A binder for this site on thioredoxin from Paenibacillus aquistagni faces a mixed chemical problem. Nonpolar side chains lie beside exposed loop backbone, and covering the former means displacing water from the latter, whose hydrogen bonds then need new partners. All structures and binding effects here are a prediction model's presumably reasonable guesses, not measurements.

The target sequence is: MNEVSGEQVKAALREGTVLPLMDALYVYSPFCGTCRLAERLLEVVNESLPDCRLMKLNIMRHPDLAAQLRIKSVPCVIKWHSSHPEKQSKYIYAMHSVTHLYEELQGRFDQ

The starting minibinder, 91 residues long, is: RRVEYDNHIFFVAPGGEFYFADVRGEVEVDDDDDDDDYELRLSLQIYRFDGDDYVFVDELEEEVEVEAENEDELFEAFLEAAHEAAERAVQ

Predicted starting complex, target first:
């Protein structure tokens, strides 16, 4: 799972180019034990979903993005609408299992 | 049985300061009990961003009664209780 820079995310949000960059964003803190578990689950899901570009971001270095994206808690996965990136994205805070996360990320809004 | 939560939460105070809290929650769940009321034990360590680093602000523990019909609602109730406690603590 590839890391995206905070500046790339800010630029994509400003220019409406999120979808060329990523389909979903895993937002995490390196100091959060639950985030380590969530990352392991998401790495498995990422290997199983080649059609979903899943990127990750360390939110602790970007408080401005935490506010802009209205992140309430980490771990968190944000998934954008494939055909309407300006619409409200989906926020996934529950990291139950590989199966759960696979199902949440498998769906495409425009497919 | 005991359900445990461990999350980082984030919020912005009215003055514009950015905070995060390391929050832990603990609740006993009795599978034989269909009561929707739970006692949630919270432990929070709260930090403020000063532009460069996170600075420790406060630490607190509290018990809160929450209502939930399933595990997803219980997790949401935990997040809501954690946010309320942390935001109250920095006022």
């Amino acid at each position: 799972m590839n890391e995206v820079s905070g500046e790339q995310v800010k630029a994509a949000l400003r220019e409406g180019t999120v979808l060329p960059l990523m389909d979903a964003l895993y937002v995490y803190s390196p100091f959060c034990g639950t985030c380590r578990l969530a990352e392991r689950l998401l790495e498995v899901v990422n290997e199983s979903l080649p059609d979903c570009r899943l990127m990750k971001l360390n939110i602790m270095r970007h408080p401005d993005l935490a506010a802009q994206l209205r992140i309430k808690s980490v771990p968190c996965v944000i998934k954008w609408h494939s055909s309407h990136p300006e619409k409200q994205s989906k926020y996934i805070y529950a990291m139950h299992s590989v199966t759960h996360l696979y199902e949440e990320l498998q769906g495409r809004f425009d497919q | 049985r005991r359900v445990e939560y461990d999350n980082h939460i984030f919020f912005v105070a009215p003055g514009g300061e950015f905070y995060f809290a390391d929050v832990r929650g603990e609740v006993e769940v009795d599978d034989d009990d269909d009561d929707d009321d739970y006692e949630l034990r919270l432990s929070l360590q709260i930090y403020r961003f000063d532009g460069d680093d996170y600075v420790f602000v406060d630490e607190l523990e509290e018990e809160v009664e929450v209502e939930a019909e399933n595990e997803d609602e219980l997790f949401e109730a935990f997040l809501e209780a954690a946010h309320e406690a942390a935001e109250r603590a920095v006022q």

The binder's first strand pairs with the target loop from Lys72 to Val74, while three other strands and a helix supply surrounding contacts. Each candidate is made from the incumbent, the best design so far, and judged against it.

The first candidate is Tyr54Asp. On the binder's fourth strand, Tyr54 lies against target Met60 and hydrogen-bonds to its backbone. The modelled interface deteriorates sharply, and no reliable binding arrangement emerges. A short, charged aspartate probably can neither cover the methionine nor reach its backbone.

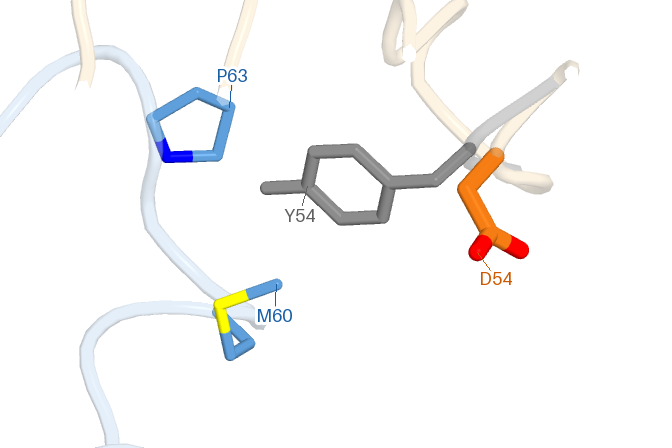
Tyr54Asp, overlaid on the earlier pose near target Met60 and Pro63, with the old side chain gray, the new one orange and target residues blue. Only one of the repeated predictions is pictured each time, with dashes for its possible hydrogen bonds; the discussion ignores those that don't recur across predictions.

Leu79Tyr alters a binder helix residue that rests on target Ser73. By the model, this candidate is less likely to bind. Its placement becomes uncertain, perhaps because the larger ring crowds the space between helix and loop.

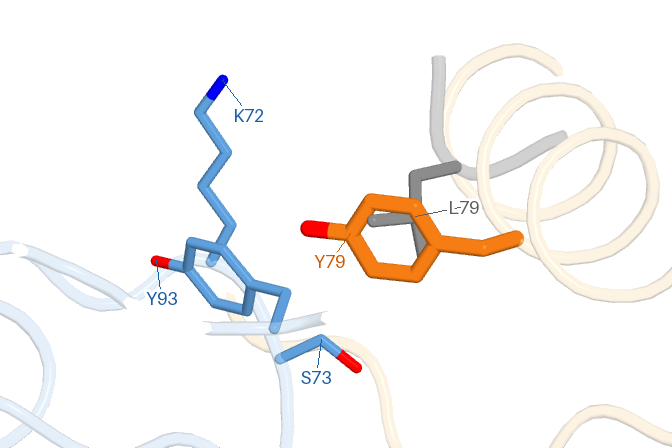
Leu79Tyr beside target Lys72, Ser73 and Tyr93.

Phe10Tyr+Leu79Ile changes that leucine along with the first strand's Phe10, which touches target Ile59, Met60, Ile71, Ser73 and Val74 and pairs with the Lys72 backbone. The modelled interface deteriorates. Tyr10 meets target Ile59, Ala66 and Val74 without the backbone pairing, Ile79 only grazes the loop, and binder His8 loses its backbone hydrogen bond to target Ser73. Either substitution could be responsible.

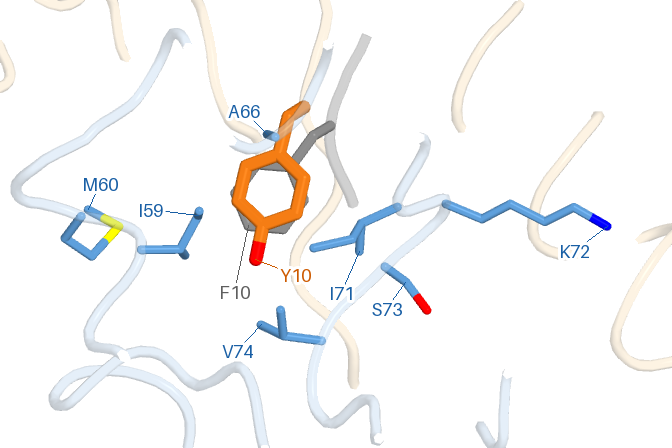
Phe10Tyr among target Ile59, Met60, Ala66 and Ile71 through Val74.

Asp6Ser+Tyr54Lys replaces binder Asp6, whose backbone hydrogen-bonds to target Thr34, and the tyrosine over target Met60. Binding becomes far less likely in the model, which finds no convincing complex. Losing the ring at position 54 is a plausible cause, as with aspartate, though the serine may contribute.

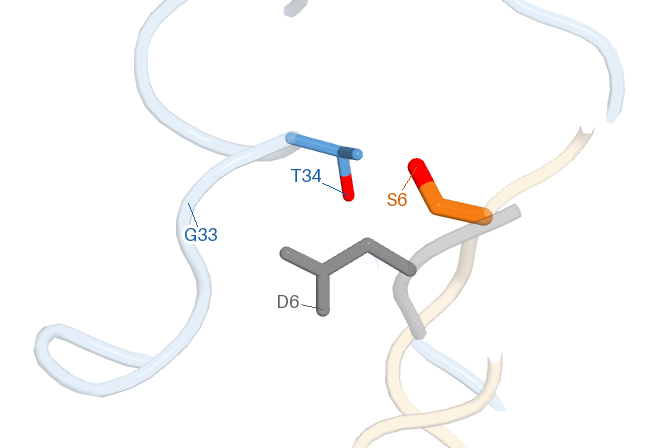
Asp6Ser near target Gly33 and Thr34.

Tyr54Trp again changes the side chain that covers target Met60 and bonds to its backbone. The modelled interface improves, and this candidate becomes the incumbent. Trp54 keeps both interactions and reaches target Pro63, probably because the indole offers a broader face while still donating a hydrogen bond. Nearby, binder Phe10 trades target Ser73 for Ala66, and binder Phe18 trades target Ala66 for Asp64.

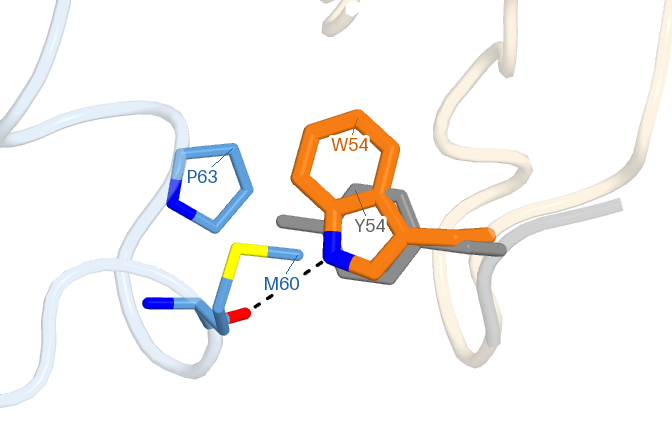
Tyr54Trp with target Met60 and Pro63.

His83Asn changes a binder helix residue that leans on target Lys72 and hydrogen-bonds to its backbone. The model rates binding less likely. Asn83 makes no lasting contact, suggesting that a polar group helps here only if it can span the gap.

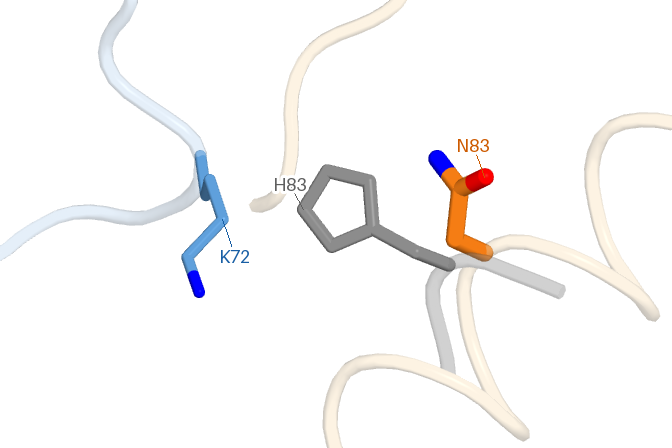
His83Asn next to target Lys72.

Trp54Tyr+Phe75Arg reverts the tryptophan on target Met60 and Pro63 and replaces the helix phenylalanine on target Tyr93. The modelled interface deteriorates greatly. Tyr54 gives up Pro63, Arg75 merely brushes target Ala94 and His96, and binder Asn7 and His8 lose hydrogen bonds to target Ser73. The drop exceeds the earlier gain from tryptophan, so arginine probably adds a cost of its own.

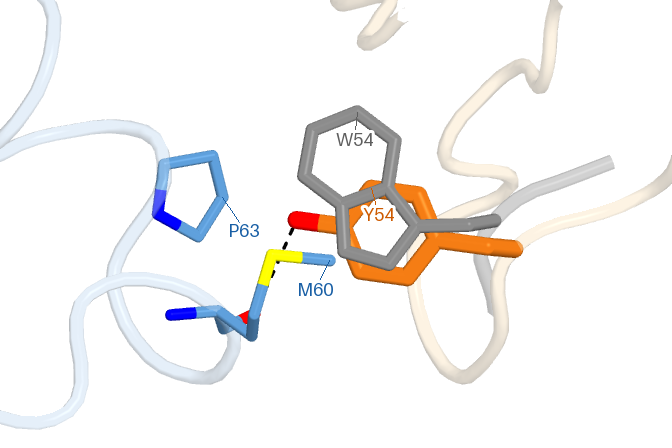
Trp54Tyr with target Met60 and Pro63.

Phe49Leu acts on the binder's third strand, where the ring sits against target Pro63. This candidate is much less likely to bind, by the model. Leucine still touches the proline, so the contacts alone do not explain it. A flat aromatic face may stack on proline better than a branched chain does.

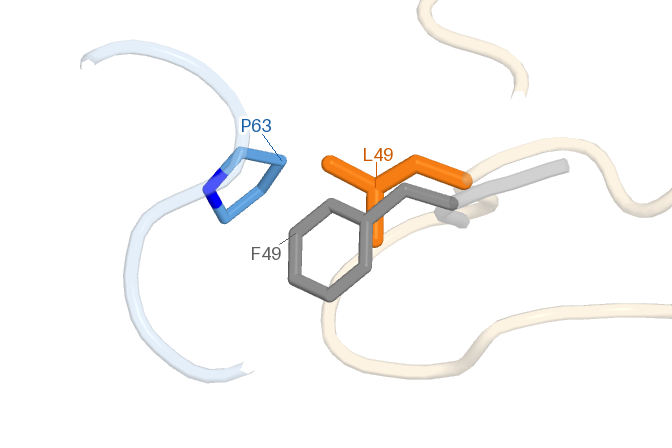
Phe49Leu beside target Pro63.

Phe49Tyr adds a hydroxyl to the same ring on target Pro63. The modelled interface is essentially unchanged, and the incumbent stays. The proline contact persists, consistent with the ring face mattering more than its tip.

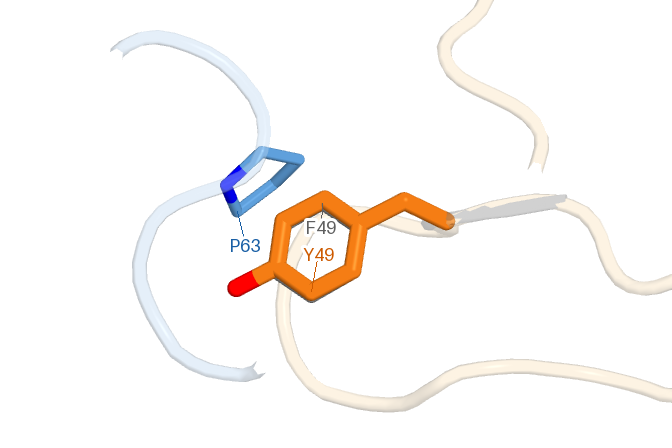
Phe49Tyr beside target Pro63.

Phe10Tyr now comes alone. In the incumbent, Phe10 nestles among target Ile59, Met60, Ala66 and Val74 and pairs with the Lys72 backbone. The model makes binding less likely. All these contacts survive, so the cause is unclear, but burying a hydroxyl in a nonpolar pocket may be costly.

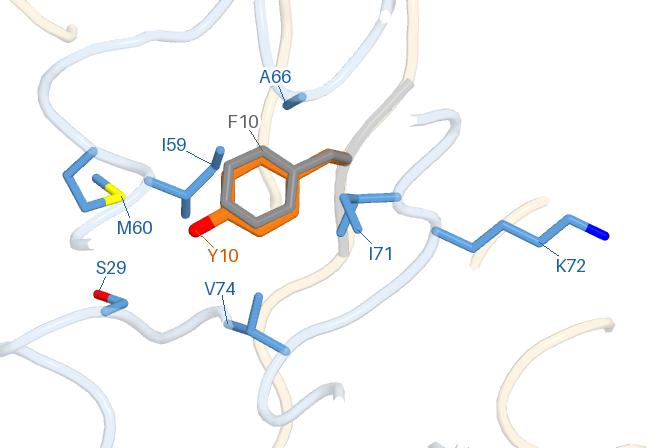
Phe10Tyr among target Ile59, Met60, Ala66, Lys72 and Val74.

Ile9Gln changes a first-strand residue that only skims target Lys72 and Ser73. The modelled interface deteriorates. Glutamine touches just as lightly, and binder Asp6 gains a hydrogen bond to target Thr34, but binder Asn7, His8 and Leu79 each lose an interaction with target Ser73 or Val74. Beta-branched isoleucine may help hold the strand in shape.

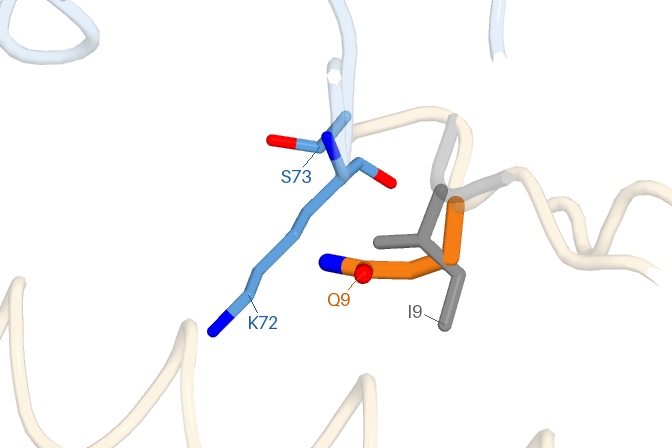
Ile9Gln near target Lys72 and Ser73.

Ile9Trp puts an indole at that lightly touching position. Binding is far less likely, by the model. Trp9 presses on target Lys72 and Ser73, and contacts are added at target Thr34 and His96. However, binder His8 and Leu79 lose their hold on target Ser73, and binder Phe75 leaves target Tyr93. The bulk seems to make new contacts by displacing more useful ones.

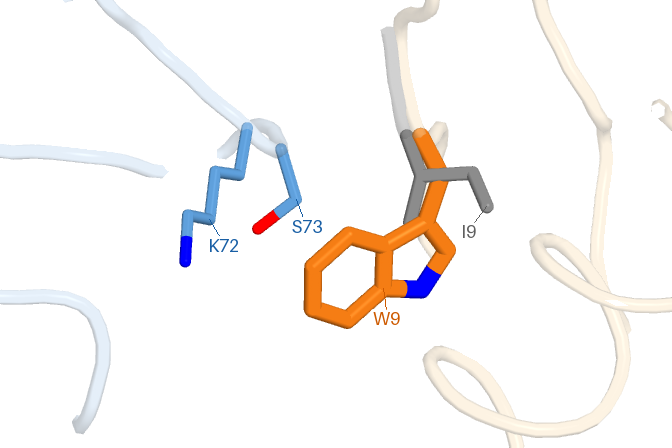
Ile9Trp near target Lys72 and Ser73.

Phe10Glu+Phe49Trp changes both the ring among target Ile59, Met60, Ala66 and Val74 and the ring on target Pro63. The modelled interface deteriorates severely, leaving no dependable pose. A charge in the nonpolar pocket is the likelier cause, but the pair cannot reveal what either substitution does alone.

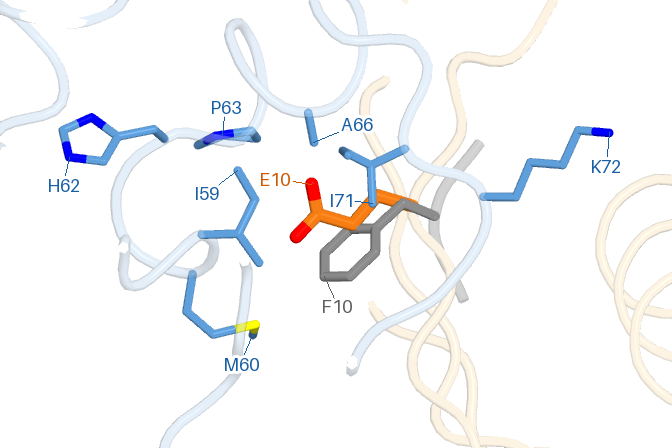
Phe10Glu, overlaid on the earlier pose, among target Ile59, Met60, Ala66 and Ile71.

Phe49Gln exchanges the ring on target Pro63 for an amide. The model finds this candidate much less likely to bind. Glutamine still reaches the proline, while binder His8 stops packing against target Val74. As with leucine, touching the proline seems insufficient without an aromatic face.

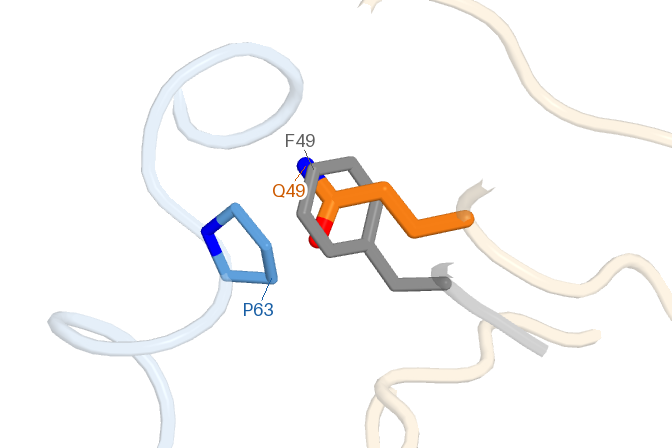
Phe49Gln beside target Pro63.

Phe75Ile replaces the binder helix ring that meets target Tyr93. The modelled interface deteriorates. Isoleucine contacts target Ala94 instead, apparently a poor exchange for contact between aromatic rings.

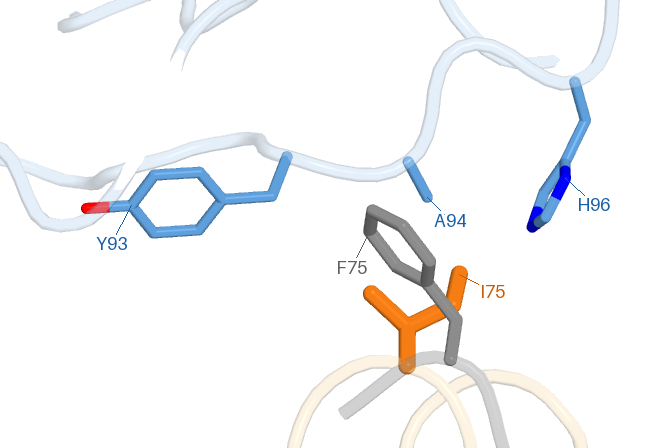
Phe75Ile near target Tyr93, Ala94 and His96.

Phe18Leu alters the binder's second strand, where the ring spans target Pro63, Asp64 and Ala67. By the model, binding becomes less likely. Leucine retains only the proline, and is probably too small to cover this turn of target helix.

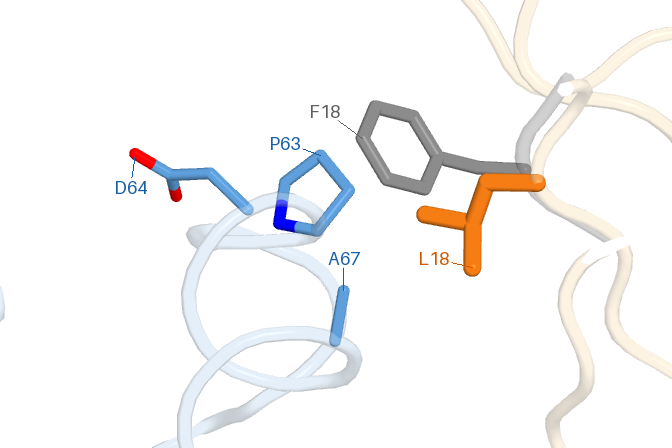
Phe18Leu with target Pro63, Asp64 and Ala67.

Phe49Trp, on its own, enlarges the ring on target Pro63. The candidate is more likely to bind, by the model, and becomes the incumbent, carrying Trp49 and Trp54. Trp49 covers target Arg61 as well as Pro63, and that arginine gains a hydrogen bond to the backbone of binder Asp52 and a salt bridge with binder Asp53. The broader aromatic face plausibly helps, and the result points to glutamate as the problem in Phe10Glu+Phe49Trp.

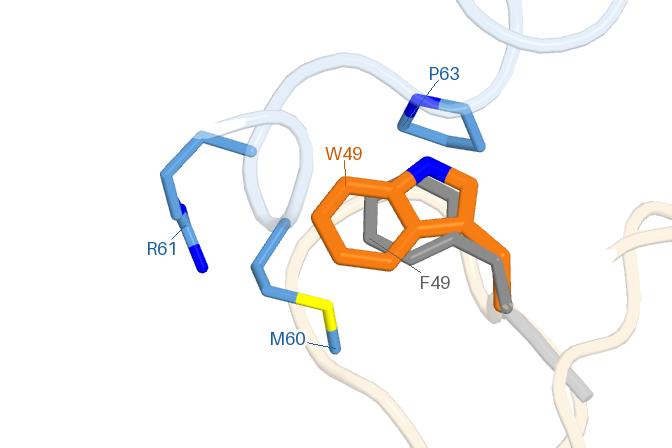
Phe49Trp with target Met60, Arg61 and Pro63.

His8Phe+Gln45Leu changes two binder strands. His8 hydrogen-bonds to target Ser29 and lies against Ser29, Phe31, Cys32 and Val74, whereas Gln45 has no persistent target contact. The modelled interface improves, and both substitutions join the incumbent. Phe8 gives up the Ser29 hydrogen bond but keeps the packing and its backbone bonds to target Ser73 and Val74, and adds target Met60. Leu45 makes no stable contact, and the interactions with target Arg61 disappear. Better nonpolar burial at position 8 is a reasonable explanation, although leucine could help through the binder's fold.

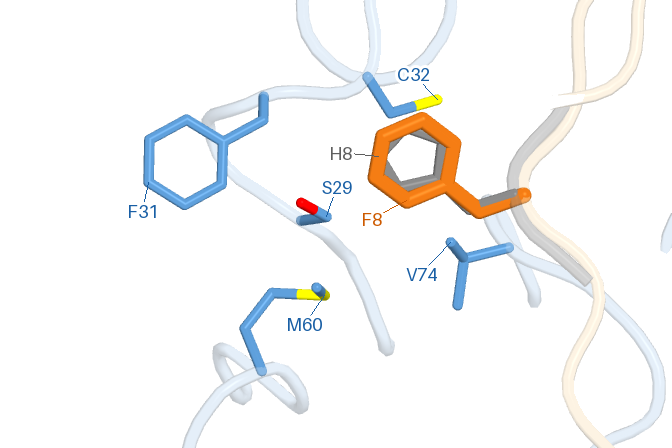
His8Phe among target Ser29, Phe31, Cys32, Met60 and Val74.

Phe8Tyr adds a hydroxyl to the ring now lying among target Ser29, Phe31, Cys32, Met60 and Val74. Binding is about as likely as before in the model, so the incumbent stands. Tyr8 keeps the same contacts and the interactions with target Arg61 return, which suggests that these are not decisive.

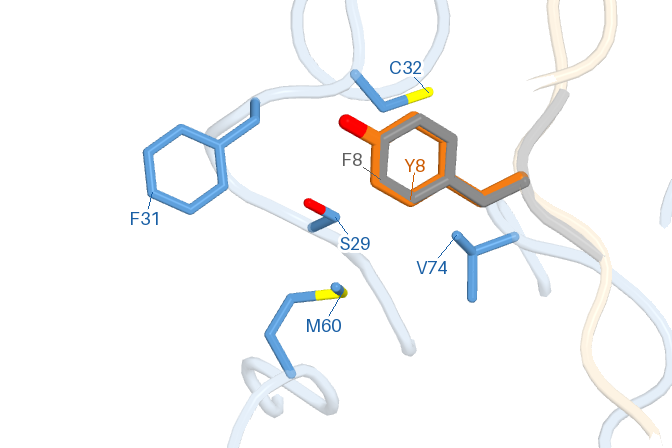
Phe8Tyr among target Ser29, Phe31, Cys32, Met60 and Val74.

The best design carries His8Phe+Gln45Leu+Phe49Trp+Tyr54Trp. By the model, it is far more likely to bind than the starting design, and its interface is predicted with confidence.

Its sequence is: RRVEYDNFIFFVAPGGEFYFADVRGEVEVDDDDDDDDYELRLSLLIYRWDGDDWVFVDELEEEVEVEAENEDELFEAFLEAAHEAAERAVQ

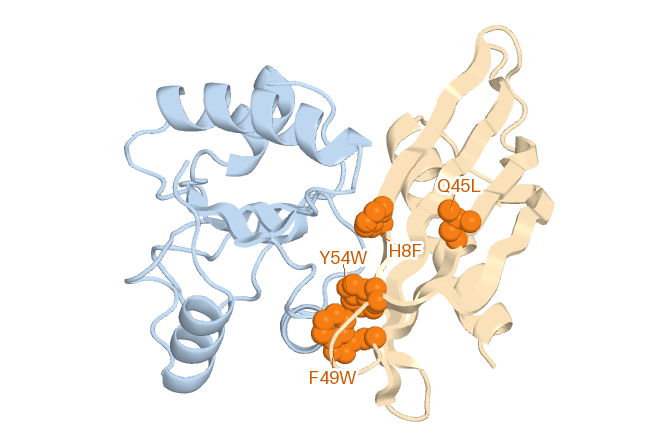
The final complex, with the target pale blue, the binder pale orange and side chains that differ from the start as orange spheres.

The predictions favor a binder strand hydrogen-bonded to the target's Lys72 to Val74 loop, with aromatic side chains covering the nonpolar surface alongside. Binder position 10 prefers plain phenylalanine in the pocket of target Ile59, Met60, Ala66 and Val74, while position 8 accepts phenylalanine or tyrosine. Tryptophan does best at binder positions 49 and 54, over target Pro63 and Met60, and phenylalanine does best among the residues tried at 18 and 75. The model also favors keeping binder Ile9 in the strand, Leu79 against target Ser73, and His83 within reach of the target Lys72 backbone.

The changes it disfavors are charged or aliphatic replacements for the interface rings, a hydroxyl at binder position 10, and extra bulk at 9 or 79. Added contacts appear worthwhile only when the strand's hydrogen bonds to the target loop survive.